The target is a CTP synthetase from Halobacteriales, or possibly one domain of it, and the binder is a nanobody.

Target sequence: MTMAVVAGPDEDGLGDALEVGGATVNRAGGTAARPQLEEAGIVDADLFVLTDARLATSIPVAKDLNPDVRVVVYARDTVPEFARGQAGHIVDPRLLDAETVAEELL

Starting nanobody: QVQLVESGGGSVQAGGSLRLSCAASGNTSSLKAMGWFRQGPGKEREGVASIRIEDGSTYYTDSVKGRFTISQDNAKNTIYLQMNSLKPEDTAMYFCAGVSAQYDGDGRLWLDMYWGRGTQVTVSS

A model of the two together, with the target as the first chain:
């Protein structure tokens, strides 16, 4: 069973779509800093889903805590340059809907 | 990799029509969706229309519904945007975008976005 940690408001629904598809979804609170990521279970996660590009500093923290985690950016905003190399998947929700993306990830 | 090239932009009077084309080349069999975004003067980039390659289902932003039509010609790996009843507020740089799904050597999925260079549409009142 896939376990995902989701940061940000998930306004475009990828976290919800993953849950409908059978994944366990834990949501990191606040700014998704190290304590919030740890509390959400990032160390054991298969996916880290970022839904707000302004929280992109969470990407290097997530990779430090779990080097194998697959990072997915599902956000309308552009991801800062420092984080692009660590994000394995970057998708604008306006191009491909959350249900389809969730199906591809699972 | 996928390359996207737009054409068909230009200047037109309000009420007129234009047809944009976006030709995809490279590993086009990996494409899951293509679409159009636009960025007007001093505005953030916004989605306009998209089409899912597999089944042809479409999405339109509210401000263009009934006026714009997205379509695809899979034999040419090309999508089109027919823009009718153009308004001055449609003035923008129009970008083609695509999403591909590819698998690496370990069998892991990669979702990649590709962008064209854009084509200018100017609608004068």
């Amino acid at each position: 069973m896939t376990m995902a940690v989701v940061a940000g408001p998930d306004e475009d629904g990828l976290g919800d779509a993953l849950e409908v598809g059978g994944a366990t979804v834990n949501r990191a609170g606040g700014t998704a800093a190290r304590p919030q990521l740890e509390e959400a279970g990032i160390v054991d996660a298969d996916l880290f889903v970022l839904t707000d590009a302004r929280l992109a500093t969470s990407i290097p923290v997530a990779k430090d805590l779990n080097p194998d985690v697959r990072v997915v950016v599902y956000a309308r905003d552009t991801v800062p340059e420092f984080a692009r190399g660590q994000a394995g998947h970057i998708v604008d929700p306006r191009l491909l809907d959350a249900e389809t993306v969730a199906e591809e990830l699972l | 990799q996928v390359q996207l090239v737009e054409s068909g932009g230009g200047s037109v009077q309000a009420g007129g029509s234009l047809r944009l084309s976006c030709a995809a080349s490279g590993n086009t069999s990996s494409l899951k969706a293509m679409g159009w975004f636009r960025q007007g003067p001093g505005k953030e980039r916004e989605g306009v229309a998209s089409i899912r390659i597999e089944d042809g289902s479409t999405y339109y932003t509210d401000s263009v519904k009934g006026r714009f039509t997205i379509s695809q010609d899979n034999a040419k790996n090309t999508i089109y945007l027919q823009m009718n009843s153009l308004k001055p507020e449609d003035t923008a740089m129009y970008f083609c975008a695509g999403v591909s799904a590819q698998y690496d050597g370990d069998g892991r999925l990669w979702l990649d976005m590709y962008w064209g260079r854009g084509t200018q549409v100017t609608v004068s009142s």

Residues are numbered sequentially along each chain, not by an antibody scheme. The site centres on a target strand (H89, I90, V91), the following loop (D92, R94, L95, L96, D97) and a helix bearing T100 and E104, so hydrophobic side chains lie among charged ones.

At the start, nanobody F37, S50, V99 and M113 gather around target L95, while nanobody K32 and R52 form salt bridges with target E104 and D97, respectively. All structures here, and every rise or fall in binding, come from computation and have not been checked by experiment.

What happens when CDR3 receives W110->L, D112->L and M113->T together? The mutant ranks better and becomes the current lead. Binder T113 gives up methionine's packing on target V91, D92 and L95 but hydrogen-bonds to the backbone of target I90 through both its backbone and its side chain. Binder L110 still rests on target G88, L112 only grazes the surface, and A97 gains contact with target L95. Pairing with the strand may be what helps, though no mutation can be credited alone.

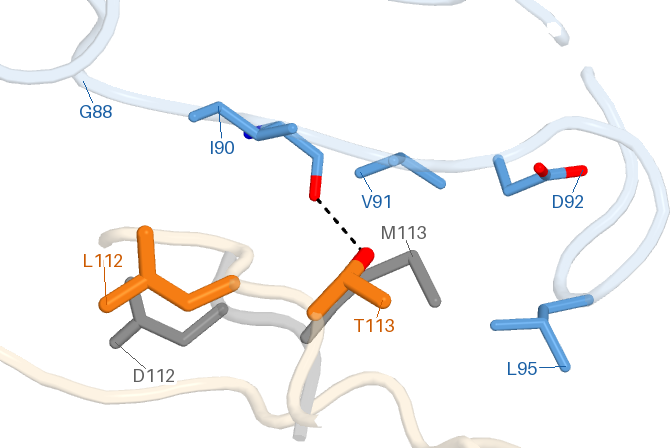
Binder M113->T and D112->L beside target G88, I90, V91, D92 and L95, with old side chains gray, new ones orange and target residues blue. Dashes in these pictures mark polar contacts in a single prediction; only those that persist from model to model count as bonds in the text.

How does the lead respond to R52->F in CDR2 with A97->V and L111->M in CDR3? Computed binding goes down sharply, and the mutations are dropped. No reliable complex emerges, so only the old contacts offer clues. Phenylalanine cannot replace binder R52's salt bridge to target D97 or its hydrogen bond to T100, and the other changes might disturb packing on target L95, H89 and V91.

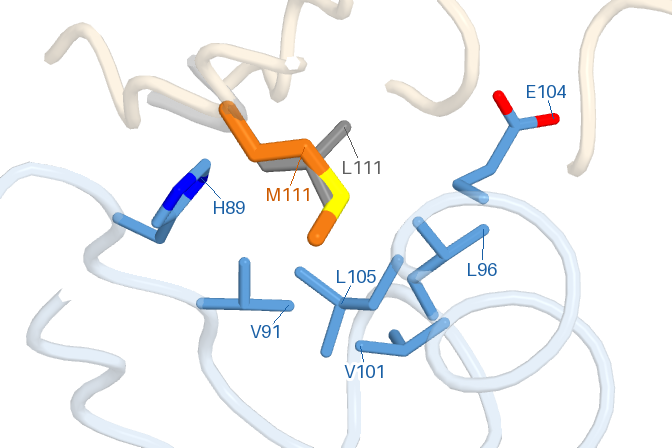
Binder L111->M among target H89, V91, L96, V101, E104 and L105.

Does removing a CDR2 charge with E54->A matter? The mutant ranks about the same, and the lead keeps E54. Neither side chain touches the target consistently, which probably explains the indifference, although binder S50 loses a hydrogen bond to the backbone of target R94.

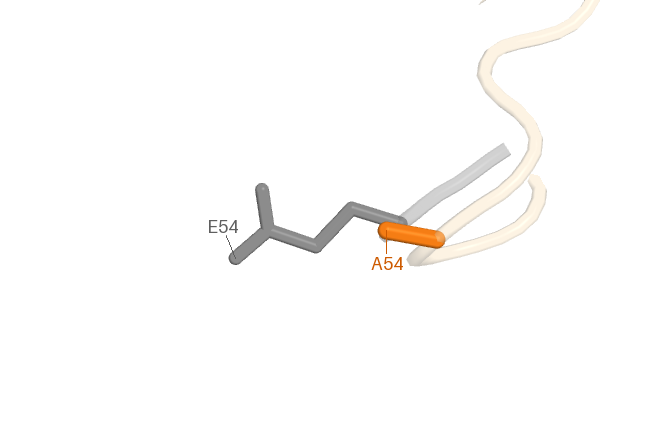
Binder E54->A, with no target residue near enough to draw.

What about S50->L in the framework? It is predicted to impair binding, so serine stays. Leucine still lies against target L95 but has no hydroxyl to bond with the backbone of target R94. Binder F37 also loses contact with target D92, and binder L111 with target H89, suggesting that the extra bulk shifts the fit.

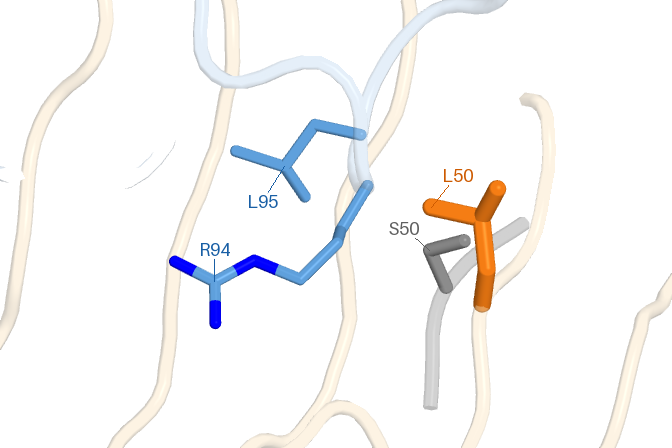
Binder S50->L beside target R94 and L95.

What does adding a small side chain in CDR3, G98->S, do? Predicted affinity is higher, and this mutant takes over as the current lead. Both glycine and serine merely brush target L95, while binder L111 trades packing on target H89 for E104. The direct contacts do not explain the gain; perhaps serine restrains the loop.

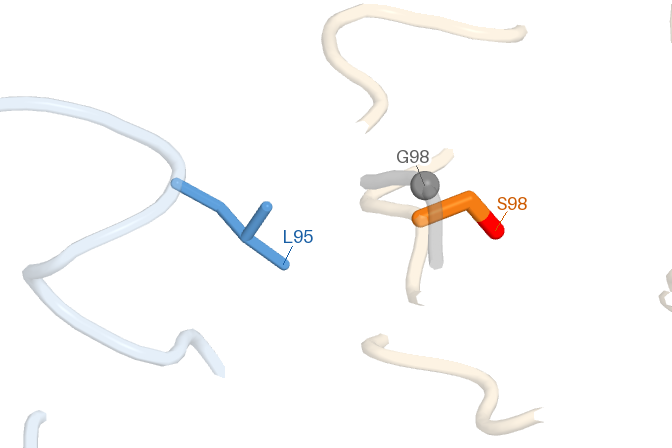
Binder G98->S near target L95.

How does a longer polar residue fare with T113->Q? The mutant ranks worse and is set aside. Glutamine keeps a hydrogen bond to the backbone of target D92 and reaches L95, but threonine's bonds to target I90 disappear, as does binder L112's packing there. The short hydroxyl-bearing side chain seems better suited to lying close to the strand.

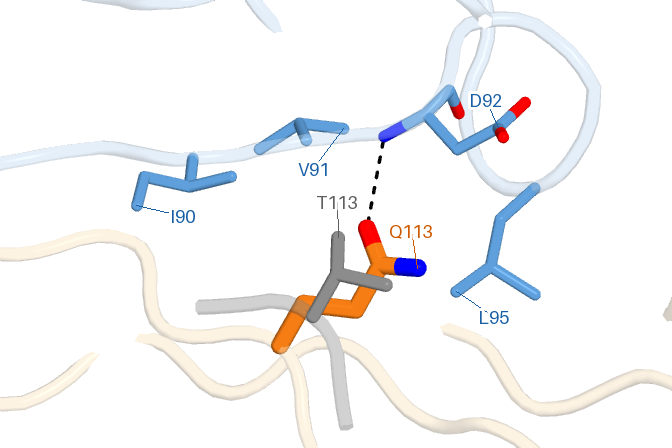
Binder T113->Q with target I90, V91, D92 and L95.

And if L109->T is made earlier in CDR3? Computed binding goes down, leaving the lead unchanged. Leucine packs against target E104 and makes a backbone hydrogen bond to H89, whereas threonine scarcely reaches either. It is plausibly too short and polar here, and a new contact between binder K32 and target L96 does not compensate.

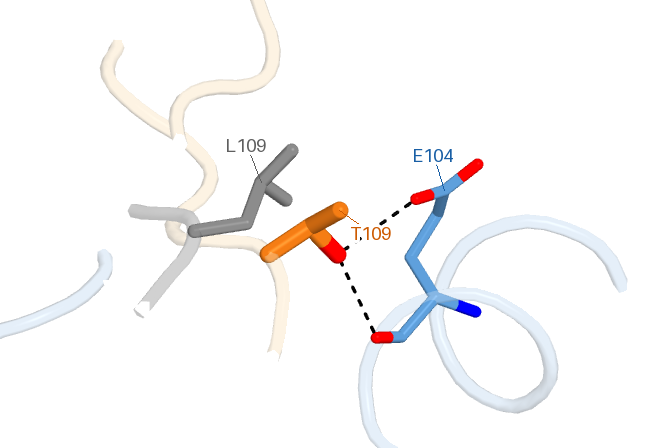
Binder L109->T next to target E104.

What comes of pairing R52->H with L111->V? This is expected to be a much weaker binder, and neither mutation is kept. Histidine touches target L96, but the salt bridge to D97 is gone. Valine preserves the backbone bonds to the target strand and packs on H89 and V91, yet no longer reaches V101 or E104. Either loss could be responsible.

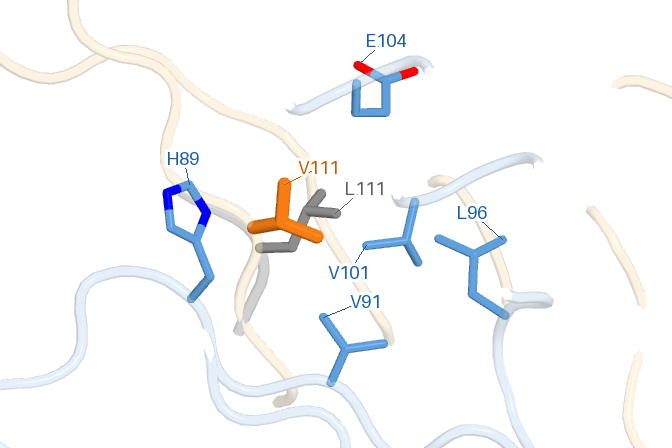
Binder L111->V among target H89, V91, L96, V101 and E104.

How do S50->N and L111->R perform together? The mutant ranks far worse and is discarded. It cannot be placed on the target with confidence, so its contacts are unknown. Arginine would bring a charge to where leucine meets target V91 and V101, a likely cost despite nearby E104, but asparagine may contribute too.

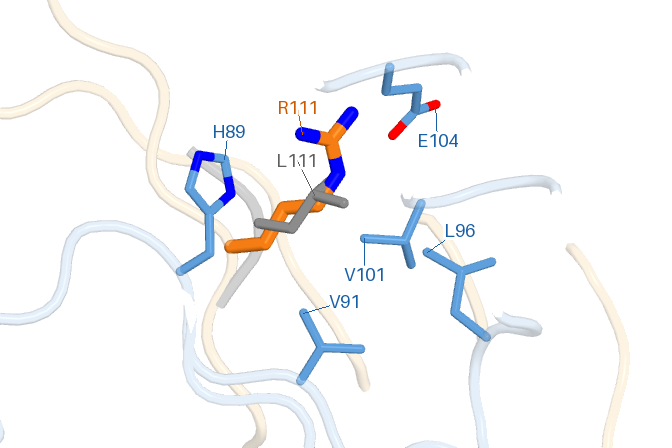
Binder L111->R with target H89, V91, L96, V101 and E104.

What if K32->Y puts an aromatic ring in CDR1? It is predicted to improve binding and joins the current lead. The salt bridge to target E104 gives way to a hydrogen bond with the same residue, plus packing on both L96 and E104. Exposed salt bridges often contribute little, so covering hydrophobic surface while keeping a polar link may be the better trade.

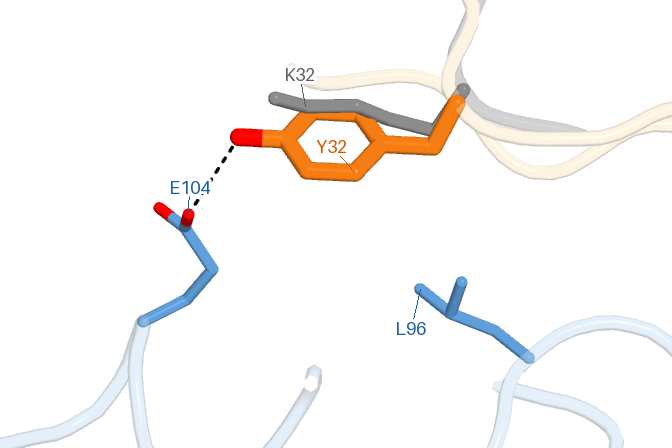
Binder K32->Y beside target L96 and E104.

What do aromatic rings do in CDR3, with L109->Y and L111->F? Predicted affinity is far lower, so both leucines remain. Binder F111 keeps leucine's contacts and adds target L96, but binder Y109 loses the backbone bond to target H89. Binder Y32 also lets go of target E104, binder R52 loses its bond to target T100, and binder E44 approaches the like-charged target D77. The rings may be pushing the nanobody out of position.

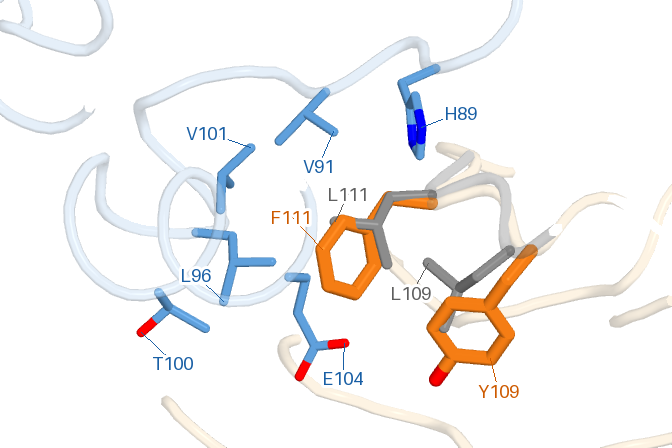
Binder L111->F and L109->Y with target H89, V91, L96, T100, V101 and E104.

Suppose L111->F comes with T113->H instead? Computed binding falls steeply, and the lead stands. No dependable bound structure is found. In the lead, both binder positions hydrogen-bond to the backbone of target I90, so bulky rings could disrupt that pairing, though their effects cannot be separated.

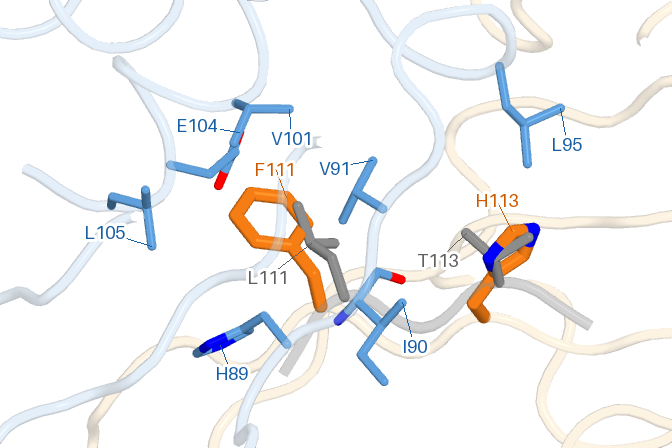
Binder L111->F and T113->H with target H89, I90, V91, L95, V101, E104 and L105.

Where does the CDR3 combination V99->R, L111->M and L112->W land? It ranks far worse and is not carried forward. The model settles on no convincing complex. Binder V99 had nestled against target V91, L95 and L96, probably a poor home for a long, charged arginine, but the two changes along the target strand could also matter.

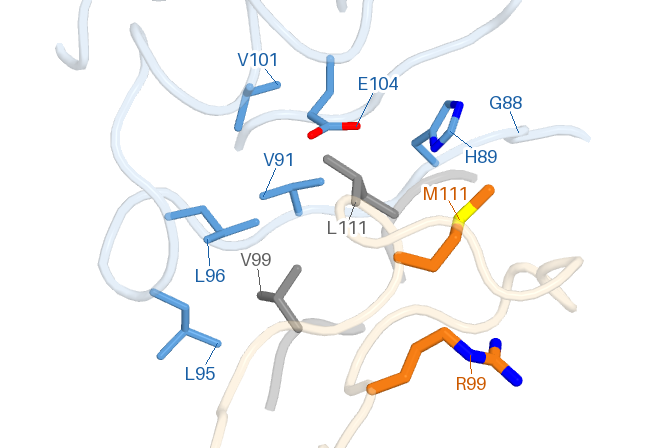
Binder L111->M and V99->R with target G88, H89, V91, L95, L96, V101 and E104.

What is the effect of A97->L alone? The mutant is expected to be a far weaker binder, so alanine is retained. Alanine only skims target L95, and with leucine no trustworthy complex forms. There may be little room at this base of CDR3, which would also fit the earlier mutant containing A97->V.

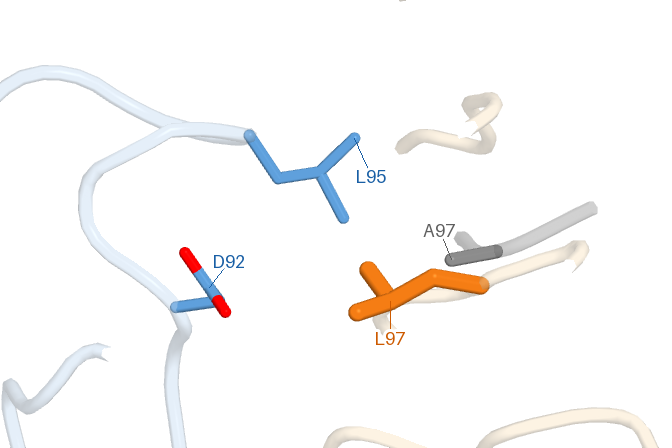
Binder A97->L near target D92 and L95.

How do L109->M and L112->I compare with the leucines they replace? Computed binding goes up, making this the current lead. Binder M109 packs on target E104 but lacks the backbone bond to H89, while binder I112 sits more loosely on target I90. That backbone bond thus appears dispensable, and a flexible hydrophobic chain may suit position 109, although neither mutation is tested alone.

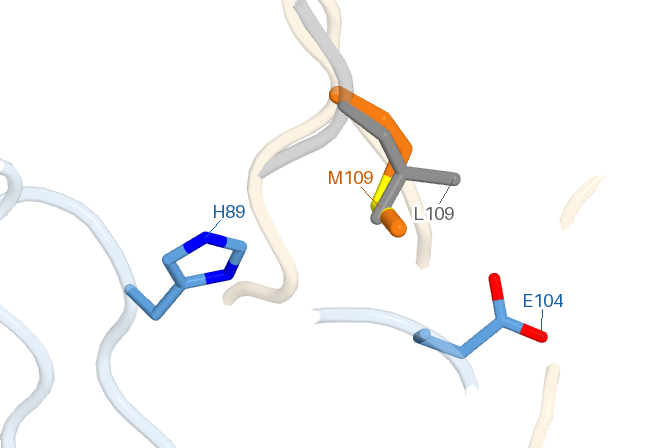
Binder L109->M beside target H89 and E104.

Does moving a side-chain branch with L111->I change anything? Predicted affinity is essentially level, and leucine stays. Isoleucine makes the same backbone bonds to target H89 and I90 and the same packing on V91 and E104, which likely explains the tie. Elsewhere, binder M109 gains contact with target H89 and binder A97 loses it with target L95.

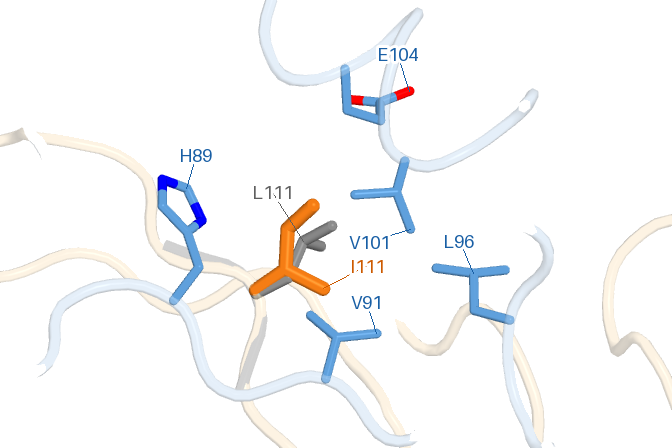
Binder L111->I among target H89, V91, L96, V101 and E104.

The best design overall carries K32->Y, G98->S, L109->M, W110->L, D112->I (by way of leucine) and M113->T. It ranks far better than the start, and its interface is predicted with confidence.

Final nanobody: QVQLVESGGGSVQAGGSLRLSCAASGNTSSLYAMGWFRQGPGKEREGVASIRIEDGSTYYTDSVKGRFTISQDNAKNTIYLQMNSLKPEDTAMYFCASVSAQYDGDGRMLLITYWGRGTQVTVSS

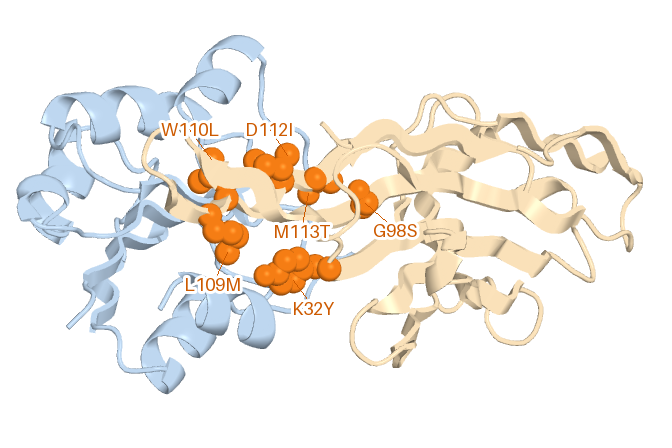
The final complex, with the target pale blue, the binder pale orange and side chains that differ from the start as orange spheres.

Against this target, the predictions favor a CDR3 that hydrogen-bonds along the strand around target I90, with leucine or isoleucine at binder position 111 and threonine at 113. They favor covering target L95 and L96 with binder F37 and V99, while nearby binder residues stay small: S50, A97 and S98. At the acidic edge, binder Y32 both packs and hydrogen-bonds on target E104, a flexible hydrophobic residue at binder 109 lies against that same glutamate, and binder R52 pairs with target D97.

The predictions disfavor leucine at binder positions 50 and 97, threonine at 109 and glutamine at 113. Replacing binder R52, putting charge at 99 or 111, and adding rings at 109 or 111 to 113 also look risky, although that evidence comes only from combined mutations.